User: The target is a gamma-glutamylcyclotransferase AIG2-like domain-containing protein from Bacillota.

Target sequence: MLKKVFVYGSLRTDMFNYEKYLKDQVLESIQAKIKGNLFHIENKGYPAIFDGNSEIMGEVFTFKDFSKSIQTLDDMENFNPESPESSEYIRLRTTAYLSNGHTEEVYYYHYNPKASLNADDQLISVDSGDWLEYMLQTVE

Starting minibinder: EKPLTKREKKLAMAYILMFIRRYGENEAAIAIFERLKNEDISLEQLERLVEEAGKHPEFVEYMRRILRKR

Backbone model:
Amino acid sequence: MLKKVFVYGSLRTDMFNYEKYLKDQVLESIQAKIKGNLFHIENKGYPAIFDGNSEIMGEVFTFKDFSKSIQTLDDMENFNPESPESSEYIRLRTTAYLSNGHTEEVYYYHYNPKASLNADDQLISVDSGDWLEYMLQTVE
Amino acid sequence: EKPLTKREKKLAMAYILMFIRRYGENEAAIAIFERLKNEDISLEQLERLVEEAGKHPEFVEYMRRILRKR
């Protein structure tokens, strides 16, 4: 059973949603990459992952209480396991390539283009694969 | 209540600039941007400032979504 999650947006360490929701539950964090294509959702202000062959930068977390933490993350990502096809994001599995040279199977939240609440989203490609870098460059 | 880190301040400022680019300026967005730029405020202070911008409900809704979800 997987007990690790890849995060790639404002849930990364030293960001306010990490501090607010995850800090007391995260045991370990390691820098990592996954395969996919990364976008910024202009009208919403947060990132989206699609299938693809580029690299996406983020972190892999382990948790004190995975069952509690994954329920919190599912709620935050608007993923309903009983109705994944209507969910804003869908929790999927992928291979993470860790900065220590190892690989791990992890969960991550994949954008659902078929959800009605995503129908009018305006997506901007983030070619670097690093959403925080993309956002932080805006305020130079 | 600890202050936002340097990276958190920049991220919050980026959210506000992107709102302004898409929806235009408003006095609350500009005021909060200037507070983030010039002061060491906490997340709780930022959330309070956003909620006090009630005459700009579209900005409040945008910031609520970002600060509570991602």

All structures and outcomes here are computed predictions, not measurements.

What does the binder mutation M18H do in the first trial?

Expert: M18H brings a large predicted gain and becomes the reference. In helix 1, methionine lies against target H40, Y134, M135 and T138. Histidine keeps the last three and hydrogen-bonds to target E42 and T138, while binder R22 loses its salt bridge to that glutamate. This partly polar site seems to suit a side chain that can hydrogen-bond.

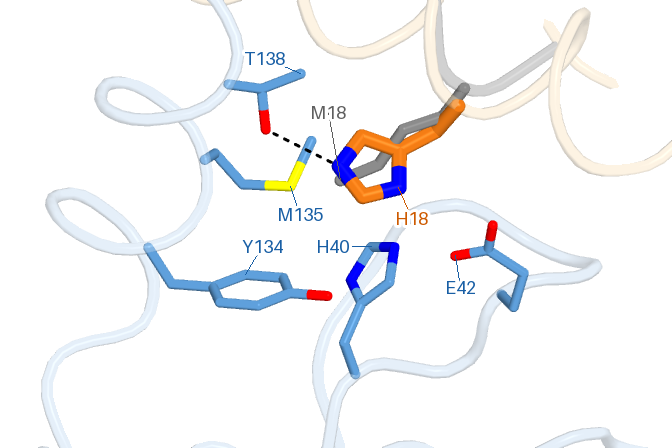
M18H, with the old side chain gray, the new one orange, and target H40, E42, Y134, M135 and T138 blue. Only one of the repeated predictions is pictured each time, with dashes for its possible hydrogen bonds; the text goes by what most predictions agree on, which may be fewer bonds.

User: What about L17F next door?

Expert: L17F ranks lower than the reference. Both side chains rest on target T138, so the larger ring finds no new partner. The contacts don't clearly explain the drop.

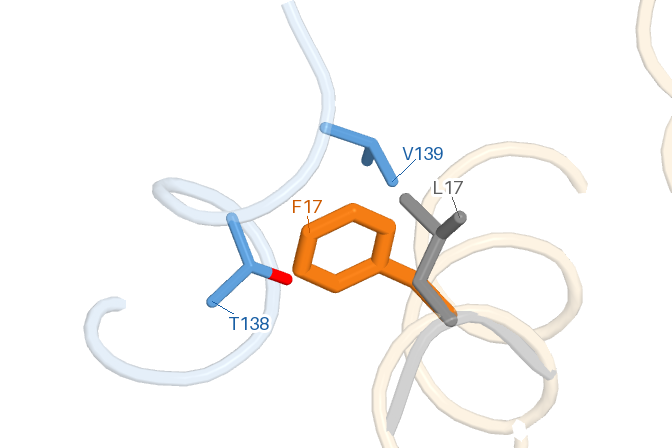
L17F beside target T138 and V139.

User: And Y23E with E47D?

Expert: The pair is expected to reduce affinity. Position 23 in helix 1 gives up a glancing contact with target N43. In helix 3, the shorter aspartate hardly reaches target K20, losing a salt bridge. Either change could be responsible.

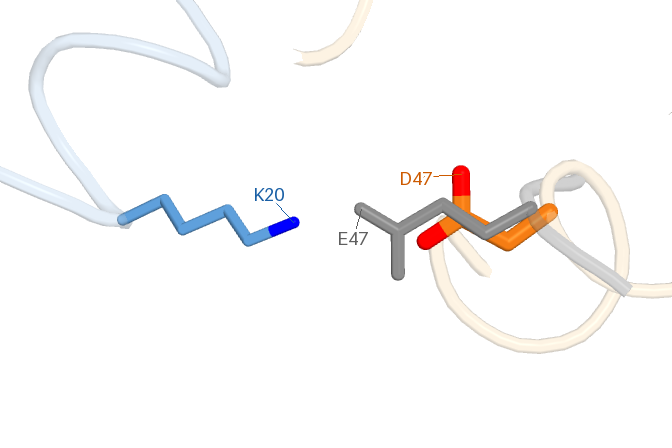
E47D near target K20.

User: How does R70Q fare?

Expert: R70Q ranks about level. The binder's terminal arginine has no stable partner in the reference. Glutamine settles against target S10 and N17, to no evident advantage, and is not kept.

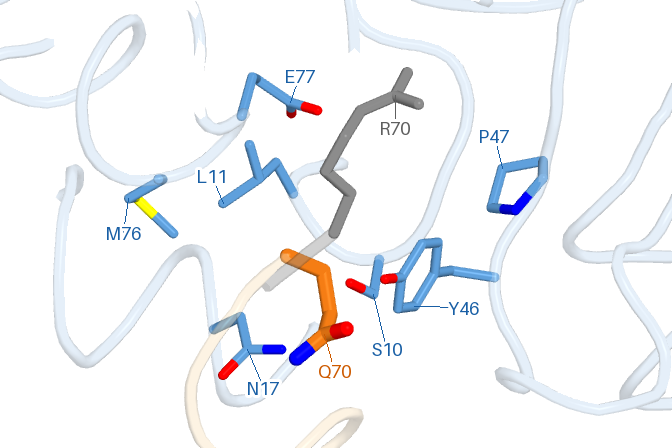
R70Q with target residues including S10 and N17.

User: What happens with E8L?

Expert: E8L gives a large predicted loss. This helix 1 glutamate lies against target M15 and F16 and hydrogen-bonds to the F16 backbone. Leucine preserves the packing but cannot make that bond, a likely reason for the loss.

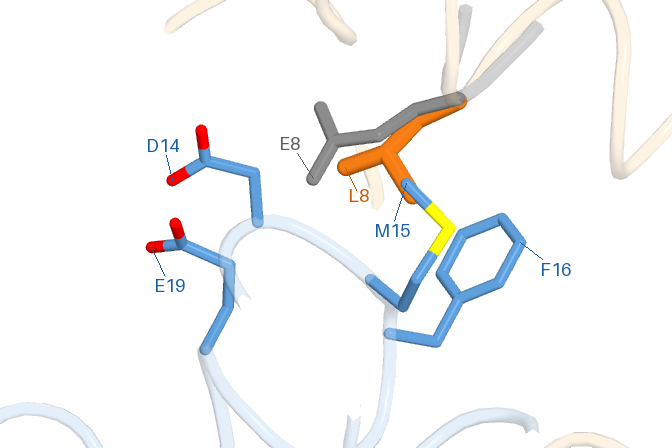
E8L beside target D14, M15, F16 and E19.

User: And E8R together with L17V?

Expert: This combination comes out far behind in the prediction. Arginine trades the bond to target F16 for bonds to the target's D14 and M15 backbone and a salt bridge with its E19. The smaller valine only grazes target T138 and V139. The new polar contacts apparently don't compensate, though neither mutation is tested alone.

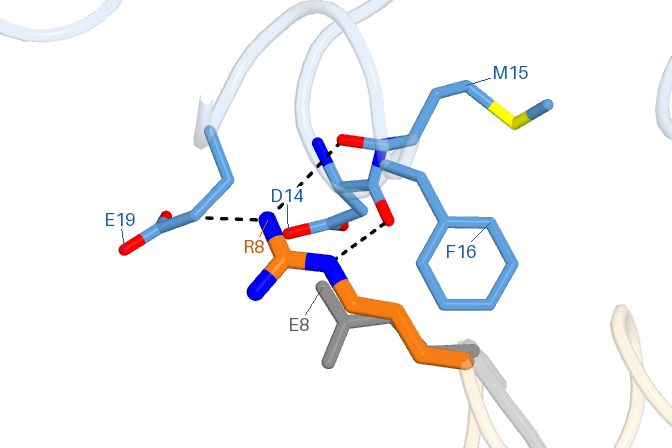
E8R beside target D14, M15, F16 and E19.

User: What does L17H do?

Expert: L17H leaves predicted affinity about unchanged, so the reference stays. Histidine leans on target T138 as leucine does, suggesting that this contact needn't be strictly hydrophobic.

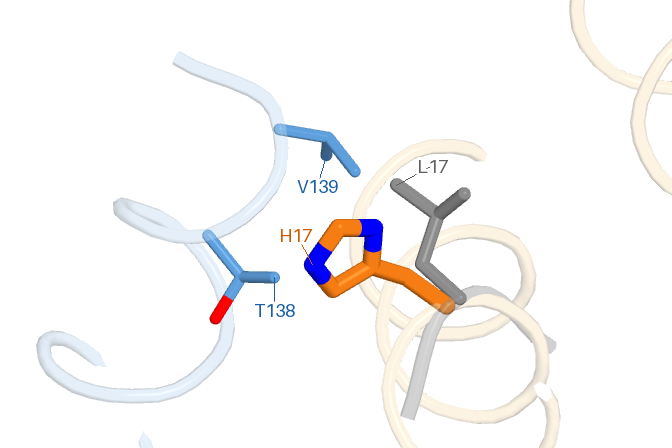
L17H near target T138 and V139.

User: How about L11H?

Expert: L11H is far inferior by the score. From helix 1, leucine nestles among target F16, W131, L132 and M135. Histidine keeps only L132 of these and meets target M15 and L136 instead. A polar ring probably suits this hydrophobic patch poorly.

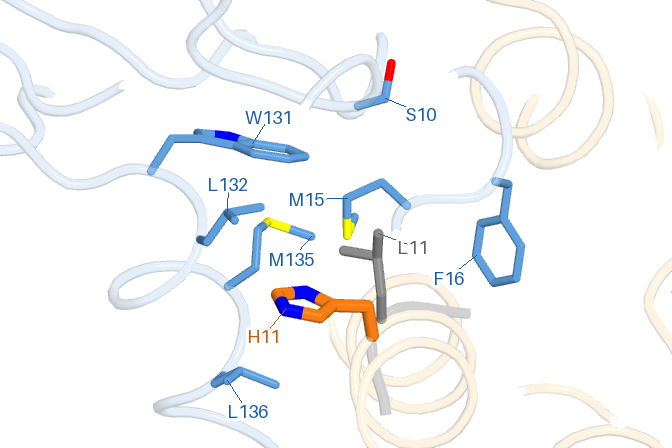
L11H with target residues including F16, W131, L132 and M135.

User: What about H18N?

Expert: H18N roughly ties with the reference, which keeps histidine. Asparagine gives up the contacts with target Y134, M135 and T138, but hydrogen-bonds to target H40 and the E42 backbone. Different hydrogen-bonding arrangements appear to serve here.

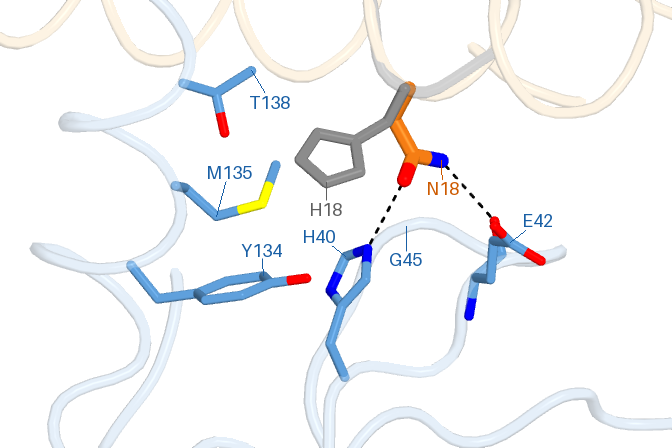
H18N with target residues including H40, E42 and T138.

User: And E8F?

Expert: E8F is expected to reduce affinity sharply. The ring spreads across target D14, M15, F16 and E19, but this broader packing apparently cannot replace glutamate's hydrogen bond to the backbone.

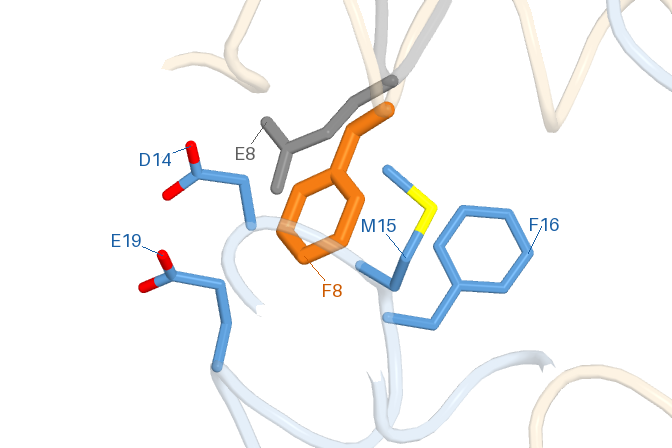
E8F beside target D14, M15, F16 and E19.

User: How does I66V compare?

Expert: I66V comes out ahead in the prediction and joins M18H in the reference. Both versions of this helix 4 residue touch target G45 and hydrogen-bond through their backbone to target N17, so the contacts leave the gain unexplained.

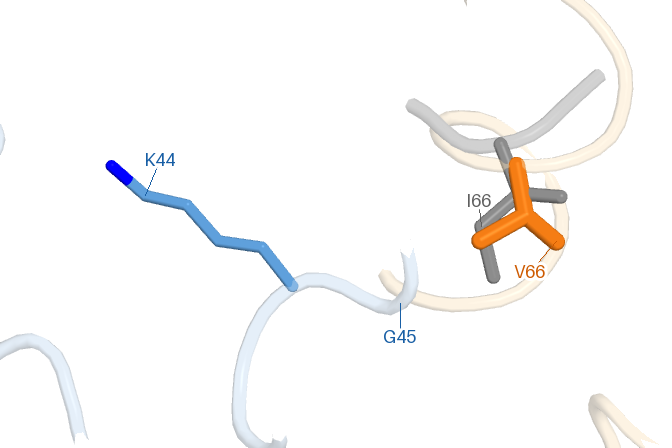
I66V near target K44 and G45.

User: What about L17I with R22A?

Expert: Together they are expected to enhance affinity, and both enter the reference. Isoleucine stays on target T138. Further along helix 1, alanine loses arginine's hydrogen bond to target Q122 and sits against target E42 and N43. Binder H18 gains packing with target H40 and E42, perhaps because it has more room, but neither mutation can be credited alone.

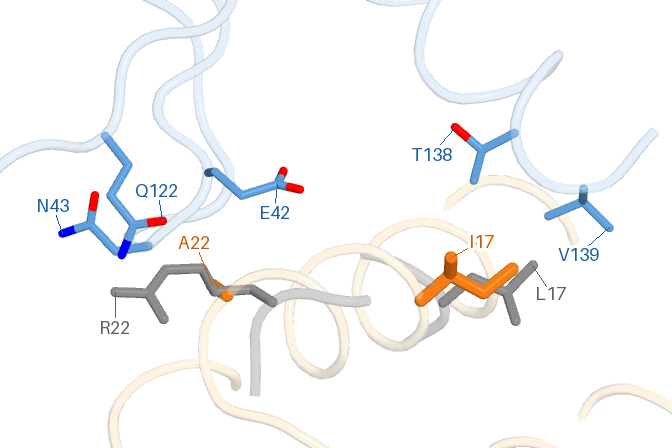
R22A and L17I with target E42, N43, Q122, T138 and V139.

User: What does A14W do?

Expert: A14W ranks far lower. This helix 1 alanine fits against target M135 and T138. The tryptophan variant cannot be placed reliably, so its contacts are unknown, but there may be no room for such bulk.

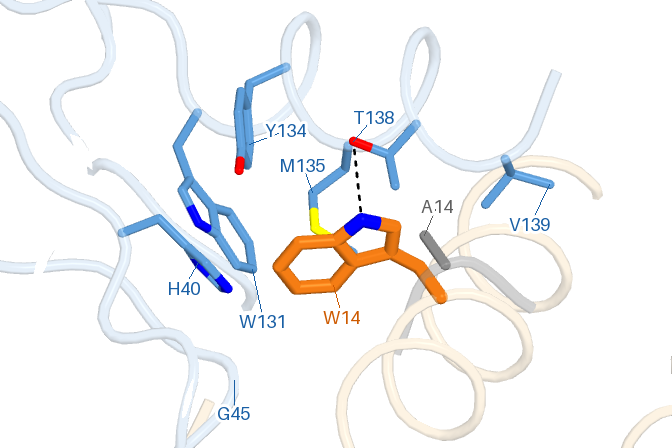
A14W with target residues including M135 and T138.

User: And R7W plus Y23Q?

Expert: The result is a large predicted loss. In helix 1, arginine forms a salt bridge with target E133 and touches target L136, whereas tryptophan meets only target M15. Glutamine loses tyrosine's packing and hydrogen bond with target N43. Either or both could matter.

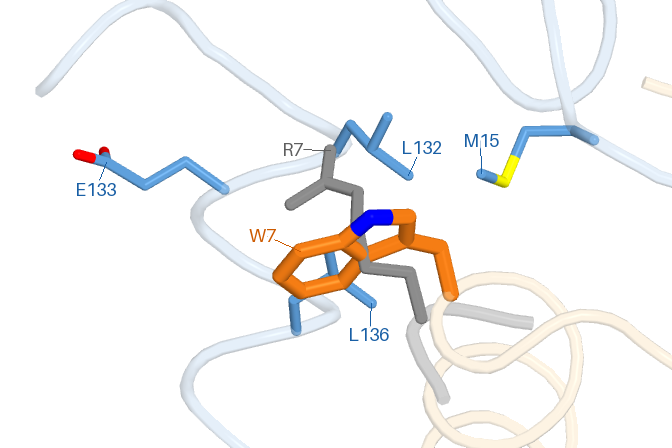
R7W near target M15, L132, E133 and L136.

User: How does K69E fare?

Expert: K69E is about neutral in the prediction and is not carried forward. It removes a positive charge in the binder's tail near target K20, but glutamate only brushes target K20 and Y21, perhaps too loosely to matter.

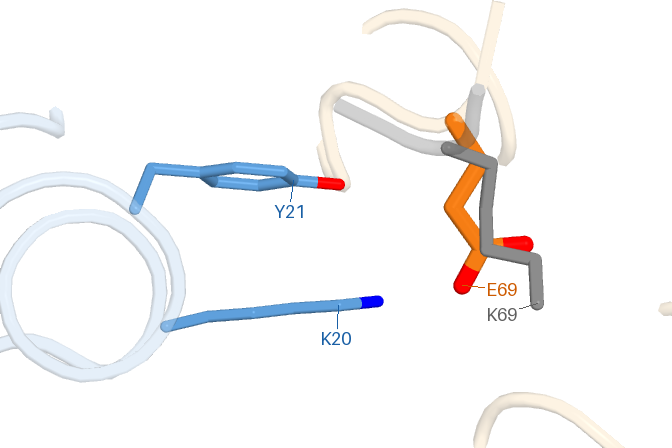
K69E beside target K20 and Y21.

User: What about L4F?

Expert: L4F ranks about the same, leaving the reference as it is. Either side chain reaches target F16 from the binder's opening loop, so the ring seems to add little.

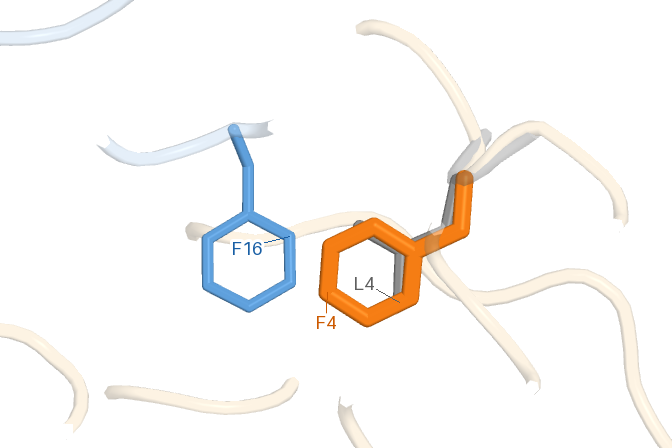
L4F next to target F16.

User: And L11G with L43M?

Expert: This pair falls far behind in the prediction. Glycine strips away leucine's packing with target M15, W131, L132 and M135 and scarcely meets target F16 and L136. In helix 3, methionine preserves the contact with target F16. The emptied hydrophobic patch is the likelier cause, though the trial doesn't isolate it.

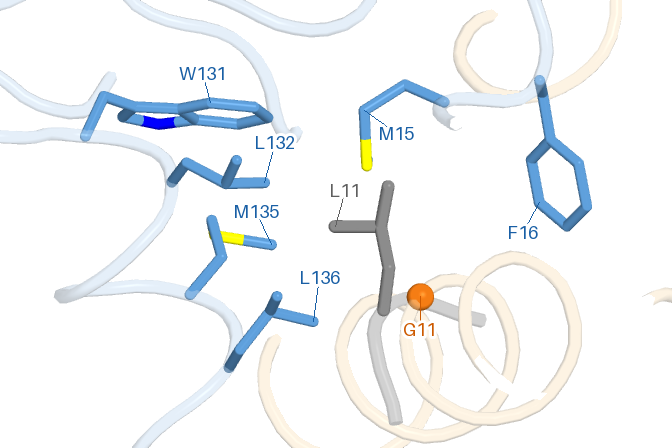
L11G with target M15, F16, W131, L132, M135 and L136.

User: What happens with R7I and I17H?

Expert: They are inferior by the score. Isoleucine at 7 touches target M15 and L136 but forfeits the salt bridge to target E133, while position 17 stays on target T138. Histidine there is neutral in an earlier reference, which tentatively points to R7I.

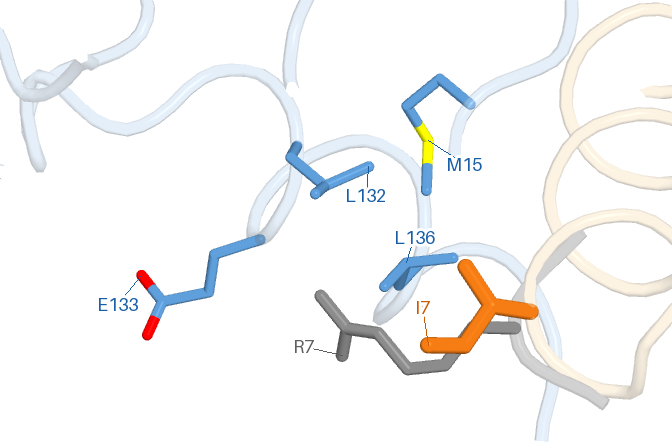
R7I near target M15, L132, E133 and L136.

User: How about E8I?

Expert: E8I gives a predicted loss. Isoleucine contacts target D14 and F16 but, like every other replacement here, lacks glutamate's bond to the target F16 backbone, plausibly their shared weakness.

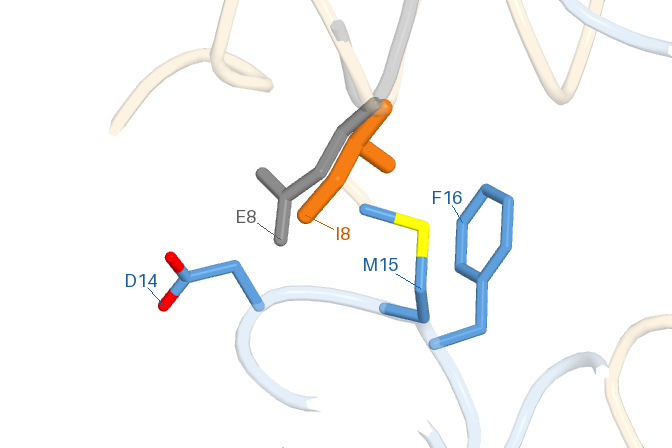
E8I beside target D14, M15 and F16.

User: Which design ranks highest overall?

Expert: The one carrying L17I, M18H, R22A and I66V. It ranks far above the start, and its interface is predicted with confidence.

Final sequence: EKPLTKREKKLAMAYIIHFIRAYGENEAAIAIFERLKNEDISLEQLERLVEEAGKHPEFVEYMRRVLRKR

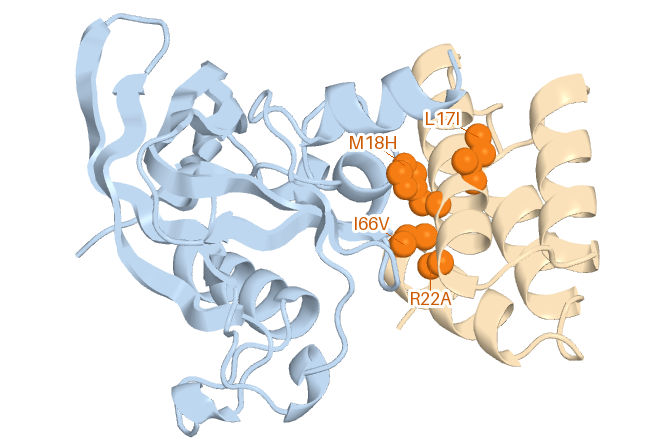
The final complex, with the target pale blue, the binder pale orange and side chains that differ from the start as orange spheres.

User: What does this target want from a binder?

Expert: The predictions favor an interface carried by binder helix 1. That means glutamate at 8 to bond with the target F16 backbone, leucine at 11 to fill the hydrophobic patch around target W131, and a small residue at 14 against target M135 and T138. Position 18 does best with a hydrogen-bonding side chain, histidine or asparagine, near target E42.

Around this core, they favor binder V66 and the pairing of I17 with A22. Paired mutations also suggest keeping binder R7 and E47 for salt bridges to target E133 and K20, and binder Y23 against target N43. Binder positions 4, 69 and 70 tolerate the changes tried.

The predictions disfavor hydrophobic replacements at 8, histidine and probably glycine at 11, tryptophan at 14 and phenylalanine at 17.